Designing a minibinder against a Sphingobacterium DUF4252 protein

The target is a DUF4252 domain-containing protein from Sphingobacterium, or possibly one domain of it. Its sequence is: MEKLIIAIALVFSGFTAQAQVSKVNEFINSLSKNQKEIKIFRFNSENIKDVAKLKDGDLFFDIKPMLSDSVLMNLQDLVICQIGTEQANESKSLENVIKKADLKTLYAIEQEGVLVQMLTSNIEDDVNMEDLLIDVKSYDNSRMTVMLMGKNLREFTSKGK

The site of interest spans several strands and their neighbouring loops and helices, mixing hydrophobic and charged residues. The starting design is a 63-residue minibinder: MLKIEINIKIKLSQSDINALIIFAAYAIRSMSKYGKKKKKKLIKFLKELREKILKIIEKQEKQ

Computed backbone of the complex, before any changes:
Amino acid sequence: MEKLIIAIALVFSGFTAQAQVSKVNEFINSLSKNQKEIKIFRFNSENIKDVAKLKDGDLFFDIKPMLSDSVLMNLQDLVICQIGTEQANESKSLENVIKKADLKTLYAIEQEGVLVQMLTSNIEDDVNMEDLLIDVKSYDNSRMTVMLMGKNLREFTSKGK
Amino acid sequence: MLKIEINIKIKLSQSDINALIIFAAYAIRSMSKYGKKKKKKLIKFLKELREKILKIIEKQEKQ
């Protein structure tokens, strides 16, 4: 009885930590229905090399430069959600879900009508980064959201950049 | 209007911070109204944004 109560409390604690990123992922899953200008790409540690097969024009911007050897080694999941200009309602809905996830801003840059936000669950010193959400909204309401999920995400050095 | 907010509390190397900022600049230009039309303007934009961000980082790393 006491062991069961402790296990439930531990599950709720872990569940709330996962709920921040998990809610964004669940919303993106709900967008997988046939919608004209929504593209969703999913990779895990077993097929991440297939990201190299993405062609020019499949994405609004190329994410391969940030997929260093270190990032690839520690990455468990990569989700890319791309929403075109004709799906502004879905873009706004995803924006609202991201805001409700209560992620911490690593940094935010807005210029030329484009807002880039890089968000993570925890920004405290000496915390290993386990998630990075990159959310890019353009002037025309198009959006590209990239979620990196793994352990100890660091060394984002791309020598080509 | 340029707005920049950076939180350095997370333990990232200077190289990691620079890489993420350069990637953000690339994403901005790729999705902007003007970036796809002129490569020369893209190079200028990236240089200007990089300089601004590096100055902010230097101030935050002041000993």
């Amino acid at each position: 009885m006491e062991k069961l109560i402790i296990a439930i409390a531990l599950v709720f604690s872990g569940f709330t930590a996962q709920a921040q990123v998990s809610k964004v992922n669940e919303f993106i899953n709900s967008l997988s229905k046939n919608q004209k200008e929504i593209k969703i790409f999913r990779f895990n540690s077993e097929n991440i090399k297939d990201v190299a097969k993405l062609k020019d024009g499949d994405l609004f911007f190329d994410i391969k430069p940030m997929l260093s050897d270190s990032v690839l080694m520690n990455l468990q999941d990569l989700v890319i959600c791309q929403i075109g200009t004709e799906q502004a309602n879905e873009s706004k809905s995803l924006e609202n879900v991201i805001k409700k996830a209560d992620l911490k801003t690593l940094y935010a840059i807005e210029q030329e009508g484009v807002l880039v936000q890089m968000l993570t669950s925890n920004i405290e010193d000496d915390v290993n980064m386990e998630d990075l959400l990159i959310d890019v909204k353009s002037y025309d309401n198009s959006r590209m959201t990239v979620m990196l999920m793994g352990k100890n995400l660091r060394e984002f050095t791309s020598k080509g950049k | 209007m340029l707005k920049i907010e950076i939180n350095i509390k997370i333990k990232l190397s200077q190289s990691d911070i620079n890489a993420l900022i350069i990637f953000a600049a690339y994403a901005i230009r790729s999705m902007s109204k003007y970036g796809k039309k002129k490569k020369k303007k893209l190079i200028k934009f990236l240089k200007e944004l990089r300089e601004k961000i590096l100055k902010i980082i230097e101030k935050q790393e002041k000993q």

Every structure and outcome described here is computed, and none is measured. A script chooses the mutations and applies them to the incumbent, the best design so far, against which each result is judged. The starting design has no reliably predicted placement on the target.

Design 1, Ile10Phe + Met31Tyr, is expected to hurt and is dropped. It puts aromatic rings into a binder loop and the binder's first helix. Neither version docks convincingly, so contacts cannot explain the difference.

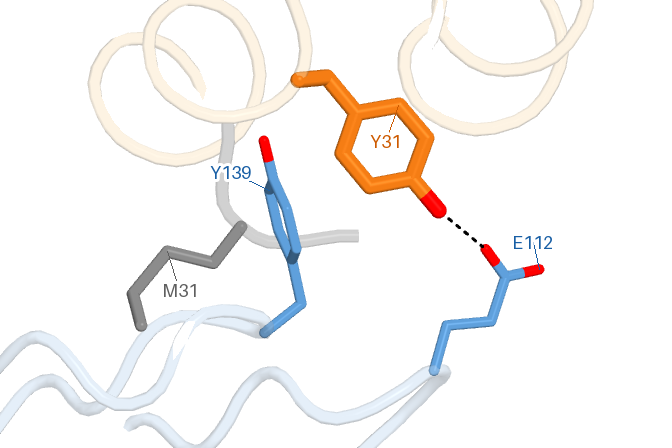
Met31Tyr near target Glu112 and Tyr139, with the old binder laid onto the new pose; the old side chain is gray, the new one orange and target residues blue. Only one of the repeated predictions is pictured each time, with dashes for its possible hydrogen bonds; the text follows the consensus of the predictions, so the two can differ.

Design 2 makes Glu5Tyr + Ala19Gly, which is expected to help, and becomes the incumbent. A defined complex now appears. Tyr5, in the binder's strand, rests on target Thr105 and forms a backbone-to-backbone hydrogen bond with target Ala108, while Gly19 in the first helix grazes target Thr157 and Ser158. Tyrosine may favor strand pairing and glycine may make room for the helix, but their effects cannot be separated.

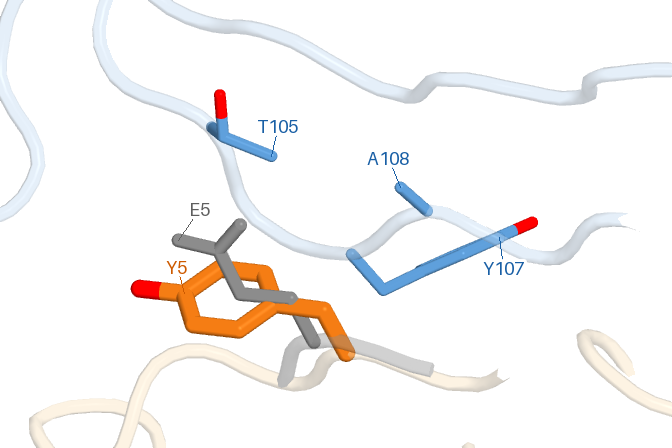
Glu5Tyr beside target Thr105, Tyr107 and Ala108.

In design 3, Met31Phe is expected to hurt. The incumbent's Met31 nestles among target Phe60, Phe61, Val136, Ser138 and Arg143, and its backbone hydrogen-bonds to Ser138. With phenylalanine the placement becomes uncertain. A flexible side chain probably fits this pocket better than a rigid ring, and methionine stays.

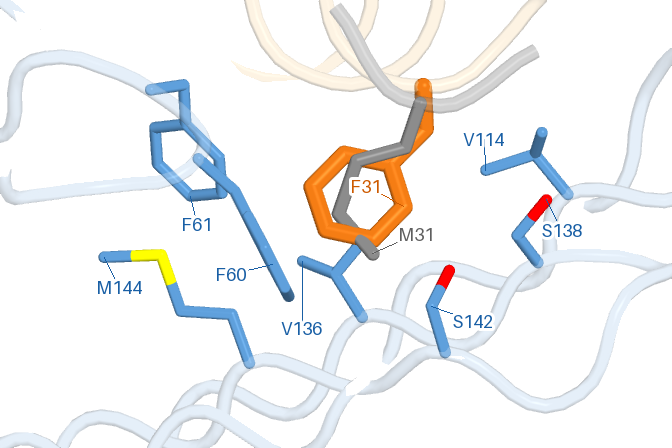
Met31Phe among target Phe60, Phe61, Val136 and Ser138.

Design 4, Tyr5His + Met31Asp, is expected to hurt badly and is discarded. Both the strand contact and the pocket contact are altered, and no dependable pose remains. Burying a carboxylate beside phenylalanines should be costly, although the histidine may share the blame.

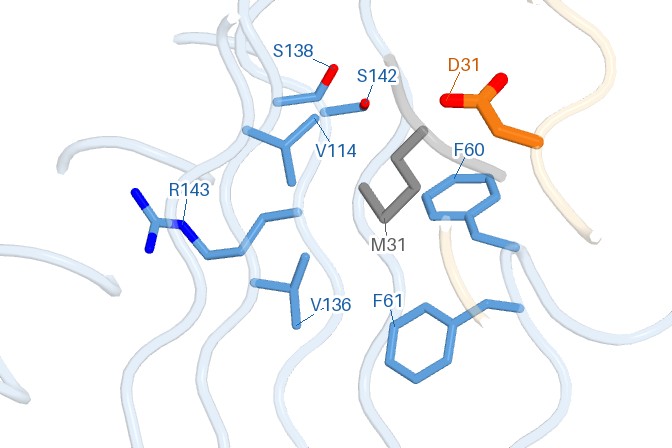
Met31Asp laid onto the earlier pose, near target Phe60, Phe61 and Val136.

Design 5 introduces Asp16Tyr + Leu49Val and is expected to hurt, so neither is kept. In the first helix, Asp16 only brushes target Arg154 and Thr157, whereas tyrosine lies against Leu153, Arg154 and Glu155. In the second helix, the shorter valine loses Leu49's contact with target Ile109. The binder shifts, gaining contacts with target Met118 and Glu112 but pulling its Asn7 off target Leu106. New contacts need not mean a better interface.

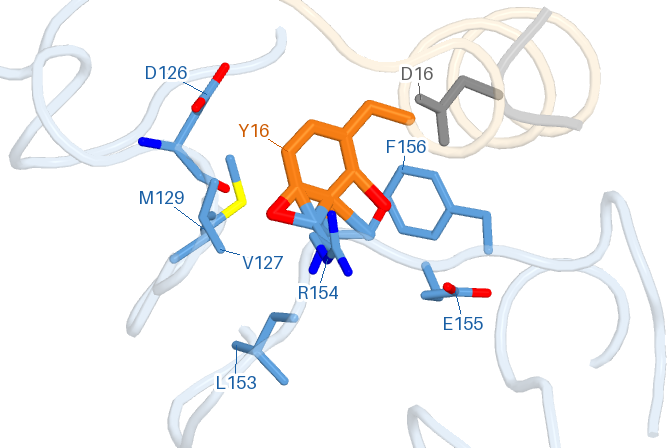
Asp16Tyr beside target Leu153, Arg154 and Glu155.

With Lys11Glu + Met31Ser, design 6 is expected to hurt severely and is dropped. The binder's loop residue Lys11 had hydrogen-bonded through its backbone to target Arg154; now the binder cannot be placed reliably. Serine is probably too small and polar for the methionine pocket, though the charge reversal may also matter.

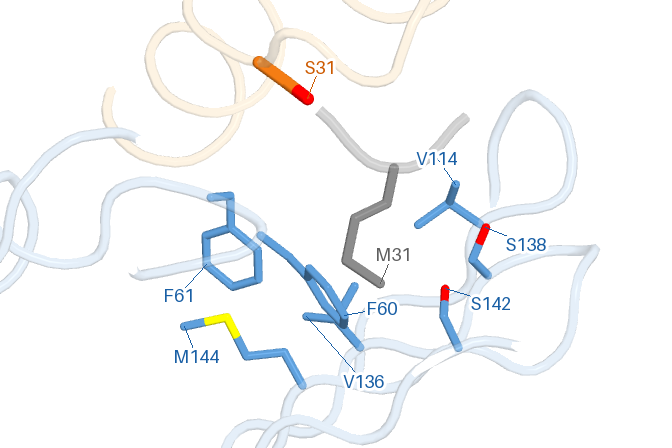
Met31Ser laid onto the earlier pose, near target Phe60, Phe61 and Ser138.

Design 7, Ile4Leu + Tyr34Phe, is expected to make little difference, and the incumbent stands. Either isomer at strand position 4 leans on target Ile109. In a binder loop, Phe34 meets target Glu112 more fully than tyrosine does, without evident net benefit.

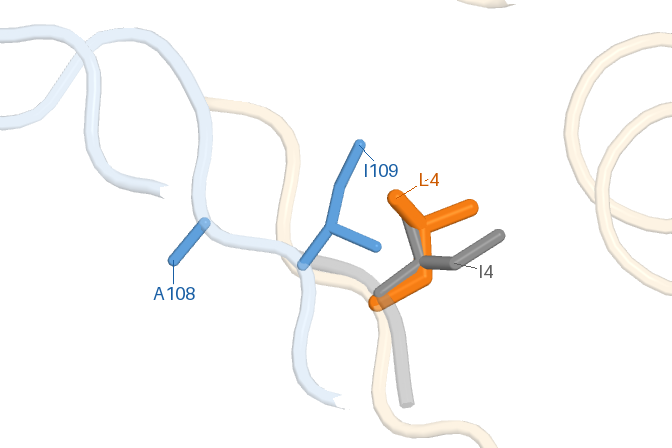
Ile4Leu beside target Ala108 and Ile109.

In design 8, Tyr5Ile + Tyr26Asp is expected to hurt and is set aside. It removes the ring on target Thr105 and puts a negative charge where the first helix skims target Phe61 and Asp62. Docking becomes uncertain, perhaps through lost packing, repulsion from Asp62, or both.

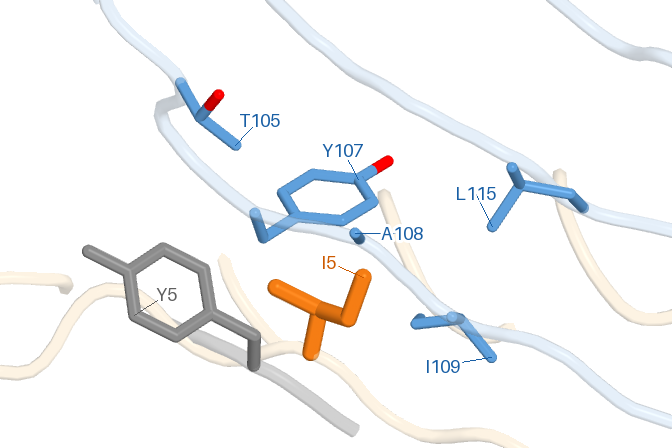
Tyr5Ile laid onto the earlier pose, near target Thr105, Tyr107 and Ala108.

Design 9 makes only Leu20Ile, which is expected to help greatly and is carried forward. This first-helix residue sits against target Tyr107 both before and after, so its contacts do not explain the gain. Isoleucine branches closer to the backbone and may simply match that surface better.

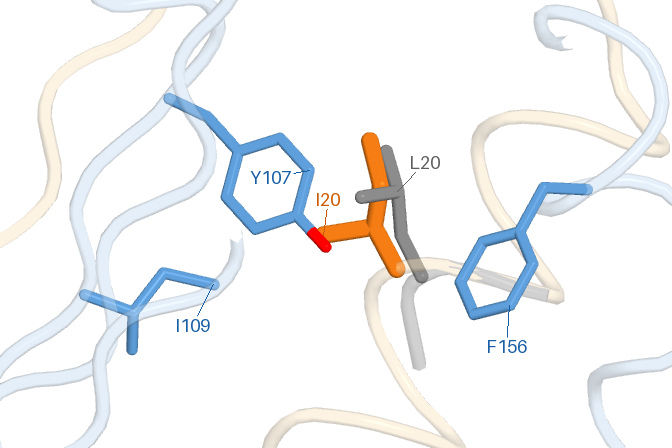
Leu20Ile beside target Tyr107, Ile109 and Phe156.

Lys11Leu, design 10, is expected to hurt, and lysine stays. Leucine reaches target Leu106 and Tyr107, while the backbone hydrogen bond to target Arg154 passes from binder residue 11 to Ile10. However, binder Asn7 loses its hold on target Thr105 and Ile123, and binder Lys9 loses its salt bridge with target Glu124. The hydrophobic gain seems to come at the expense of the surrounding loop.

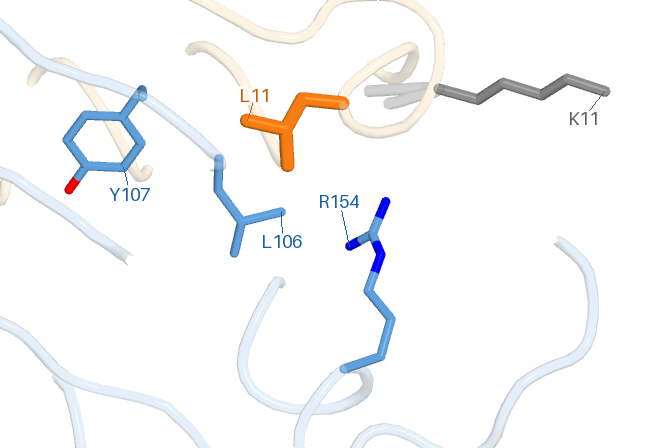
Lys11Leu near target Leu106, Tyr107 and Arg154.

Design 11, Ile20Leu + Ser32Thr, is expected to hurt substantially and is rejected. Leu20 touches target Ile109 as well as Tyr107. In the loop after the first helix, Ser32's hydrogen bond to target Glu112 gives way to threonine resting on Val114, and elsewhere binder Ile10 leaves target Ile123. Undoing design 9 probably explains much of the loss.

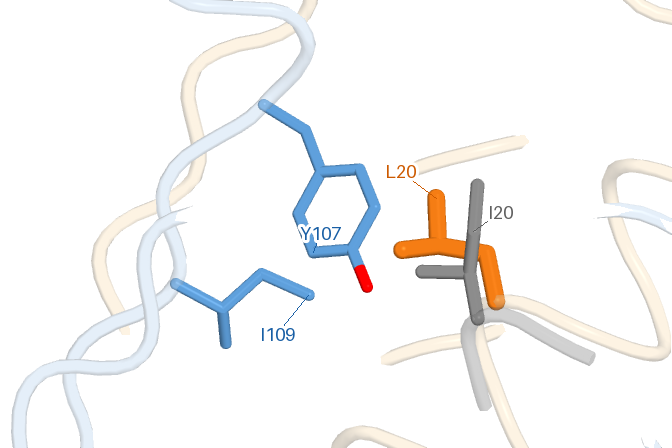
Ile20Leu beside target Tyr107 and Ile109.

Design 12 repeats Met31Phe, now alongside Ile20, and again it is expected to hurt. This time the ring occupies the pocket, keeps the backbone bond to target Ser138 and trades target Arg143 for Met144. Such similar contacts suggest that shape matters beyond hydrophobicity. Methionine remains.

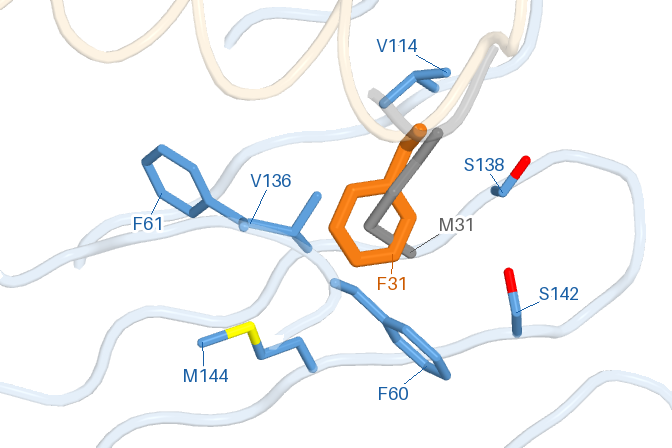
Met31Phe among target Phe60, Phe61, Val114 and Met144.

Design 13 combines Tyr5Glu + Ile20Leu + Met31Phe + Tyr34Phe, is expected to hurt badly, and is discarded. The residues facing target Thr105, Tyr107 and the Phe60 pocket all change, as does the light contact with Glu112, and no trustworthy pose survives. The changes at 20 and 31 are each unfavorable alone, but their shares here are unknown.

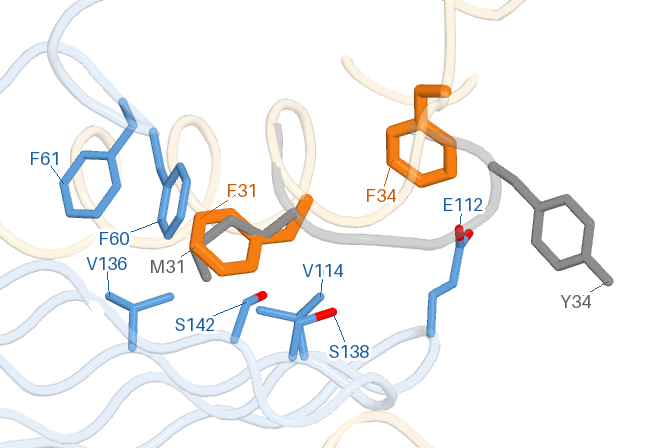
Met31Phe and Tyr34Phe near target Phe60, Phe61 and Glu112.

In design 14, Tyr26Leu is expected to help and joins the incumbent. Both side chains only graze target Phe61 and Asp62, so the contacts offer no explanation. Leucine's greater preference for helices is one possibility.

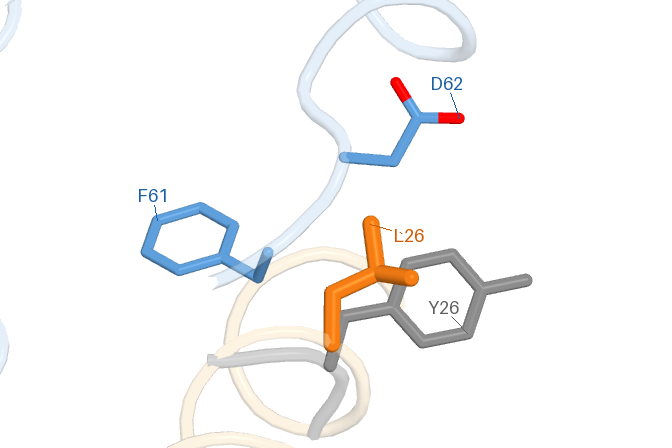
Tyr26Leu near target Phe61 and Asp62.

Design 15, Met1Gln + Phe23Leu, is expected to hurt greatly and is not kept. Phe23, in the first helix, contacts target Phe61, Met66, Val116, Met118 and Ile134. As the pose shifts, leucine keeps Val116 and Met118 but otherwise faces Tyr107 and Ile109, and binder residue 1 moves from the edge of target Glu110 and Gln111 to target Lys3. Some contacts form, but binder Tyr5 leaves target Thr105, and binder Ser15 and Ile22 release target Lys159. Either mutation could drive the shift.

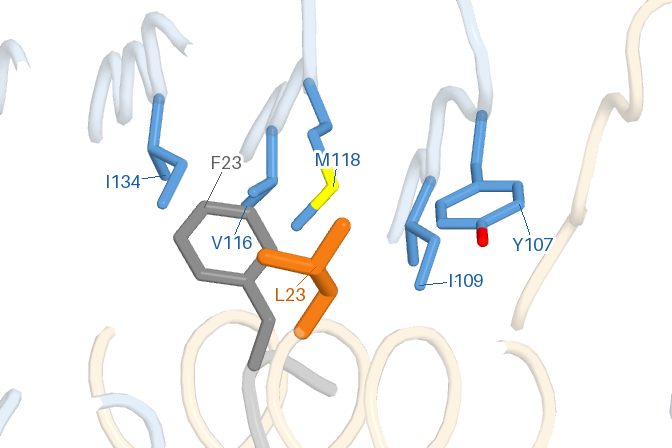
Phe23Leu near target Tyr107, Val116 and Met118, with the old binder laid onto the new pose.

Design 16 brings Ser15Asp + Ile28Val + Ser30Gly + Ile57Arg, a set that is expected to help and is carried forward whole. Along the first helix, Asp15 lies against target Lys159 without serine's backbone bond, Val28 keeps target Gln111 but loses Val114, and Gly30 only skims Phe60 and Phe61. Position 57, in the second helix, has no lasting target contact. Elsewhere, binder Ile4, Phe23 and Leu26 gain packing with target Ile109, Ile63 and Met66, respectively. Smaller side chains may let the helix settle, and aspartate may suit the nearby lysine, but no single mutation can be credited.

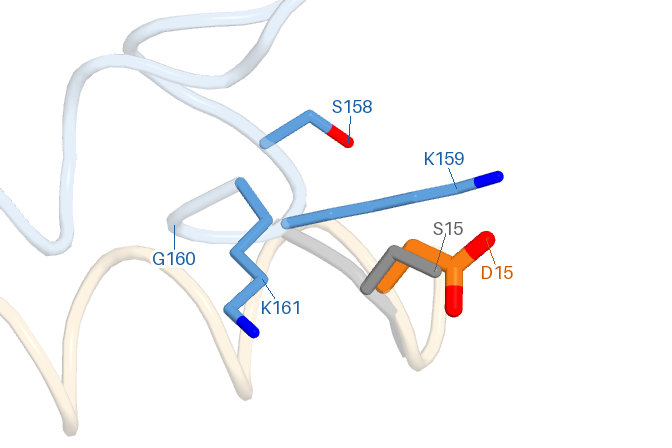
Ser15Asp beside target Ser158, Lys159, Gly160 and Lys161.

Ile4His, design 17, is expected to hurt severely, so isoleucine stays. Ile4 packs against target Ile109, and with histidine the binder has no clear placement. A polar ring is probably a poor partner for this aliphatic surface.

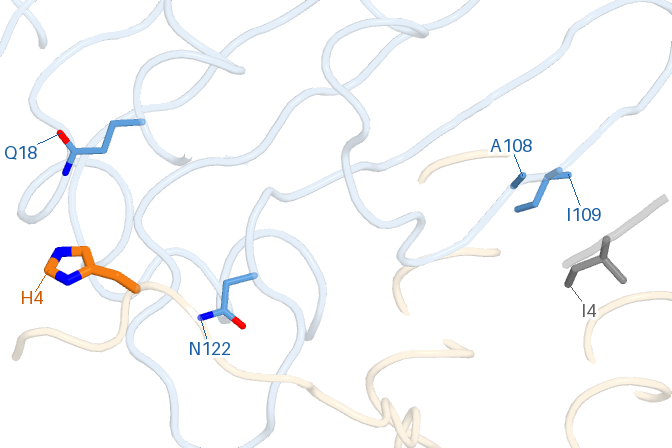
Ile4His laid onto the earlier pose, near target Ala108 and Ile109.

Design 18, Ile10Val + Phe23Leu, is expected to help and becomes the incumbent. Val10 preserves the loop's contact with target Leu106. Leu23 gives up target Ile63 and Met118 but keeps Phe61, Met66, Tyr107, Val116 and Ile134. Binder Lys9 gains target Ile123, and Asp15 now bonds backbone to backbone with target Lys159 and touches Gly160. Phe23Leu also appears in design 15, so its effect may depend on its surroundings, or the partner mutations may decide both outcomes.

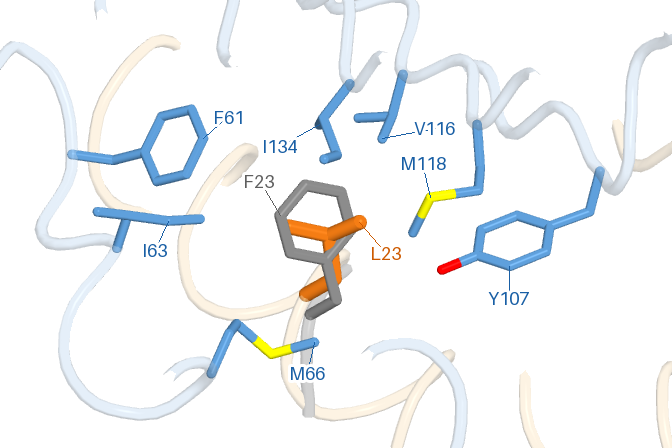
Phe23Leu among target Phe61, Met66, Tyr107, Val116 and Ile134.

In design 19, Ile4Leu is expected to be roughly neutral and is not adopted. Both isomers lightly touch target Ala108 and Ile109, consistent with design 7.

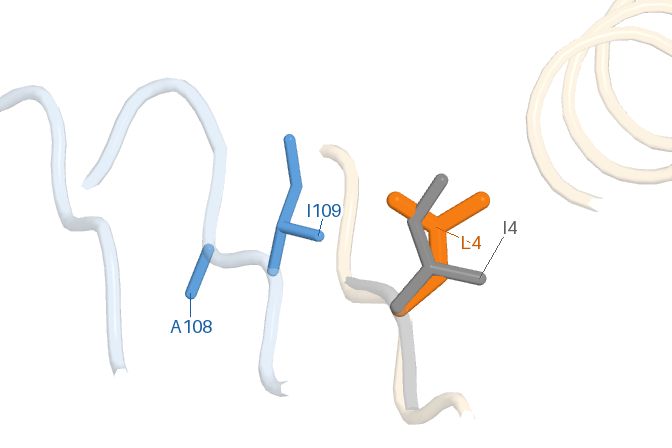
Ile4Leu near target Ala108 and Ile109.

The best design overall is design 18, predicted to be far better than the start and to form a well-defined interface. It carries Glu5Tyr + Ile10Val + Ser15Asp + Ala19Gly + Leu20Ile + Phe23Leu + Tyr26Leu + Ile28Val + Ser30Gly + Ile57Arg.

Its sequence is: MLKIYINIKVKLSQDDINGIIILAALAVRGMSKYGKKKKKKLIKFLKELREKILKIREKQEKQ

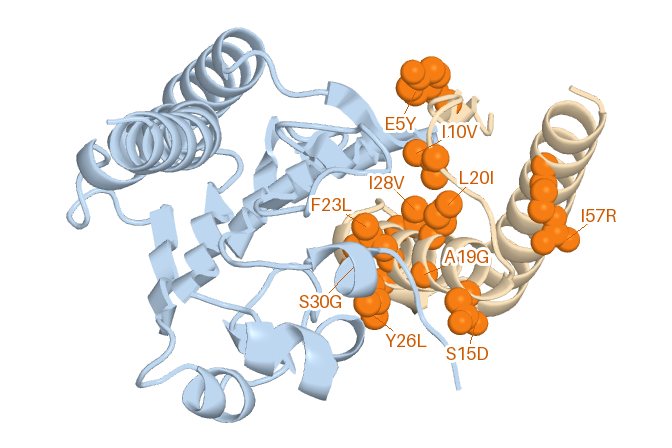
The final complex, with the target pale blue, the binder pale orange and side chains that differ from the start as orange spheres.

Against this target, the predictions favor a strand that pairs with the backbone of target Leu106, Ala108 and Glu110, together with a helix covering the hydrophobic surface beside it. On the binder's strand they favor isoleucine or leucine at 4 and tyrosine at 5, although position 5 is never changed alone. On the helix they favor isoleucine at 20 against target Tyr107, a hydrophobic residue at 23, leucine at 26 near target Met66, and flexible methionine at 31 beside target Phe60 and Phe61. The binder's second helix adds Phe45 and Leu49 against target Ile109.

Around this core, the modelled interface pairs opposite charges: binder Lys9, Lys11 and Lys41 with target Glu124, Asp125 and Glu112, and binder Asp16 with target Arg154. The predictions argue against histidine at 4, leucine at 11 or 20, and phenylalanine at 31. Tyrosine, aspartate and serine at 31 also fare poorly, though only tested alongside other mutations. Above all, they favor side chains whose shape fits and that leave the neighbouring hydrogen bonds and salt bridges intact.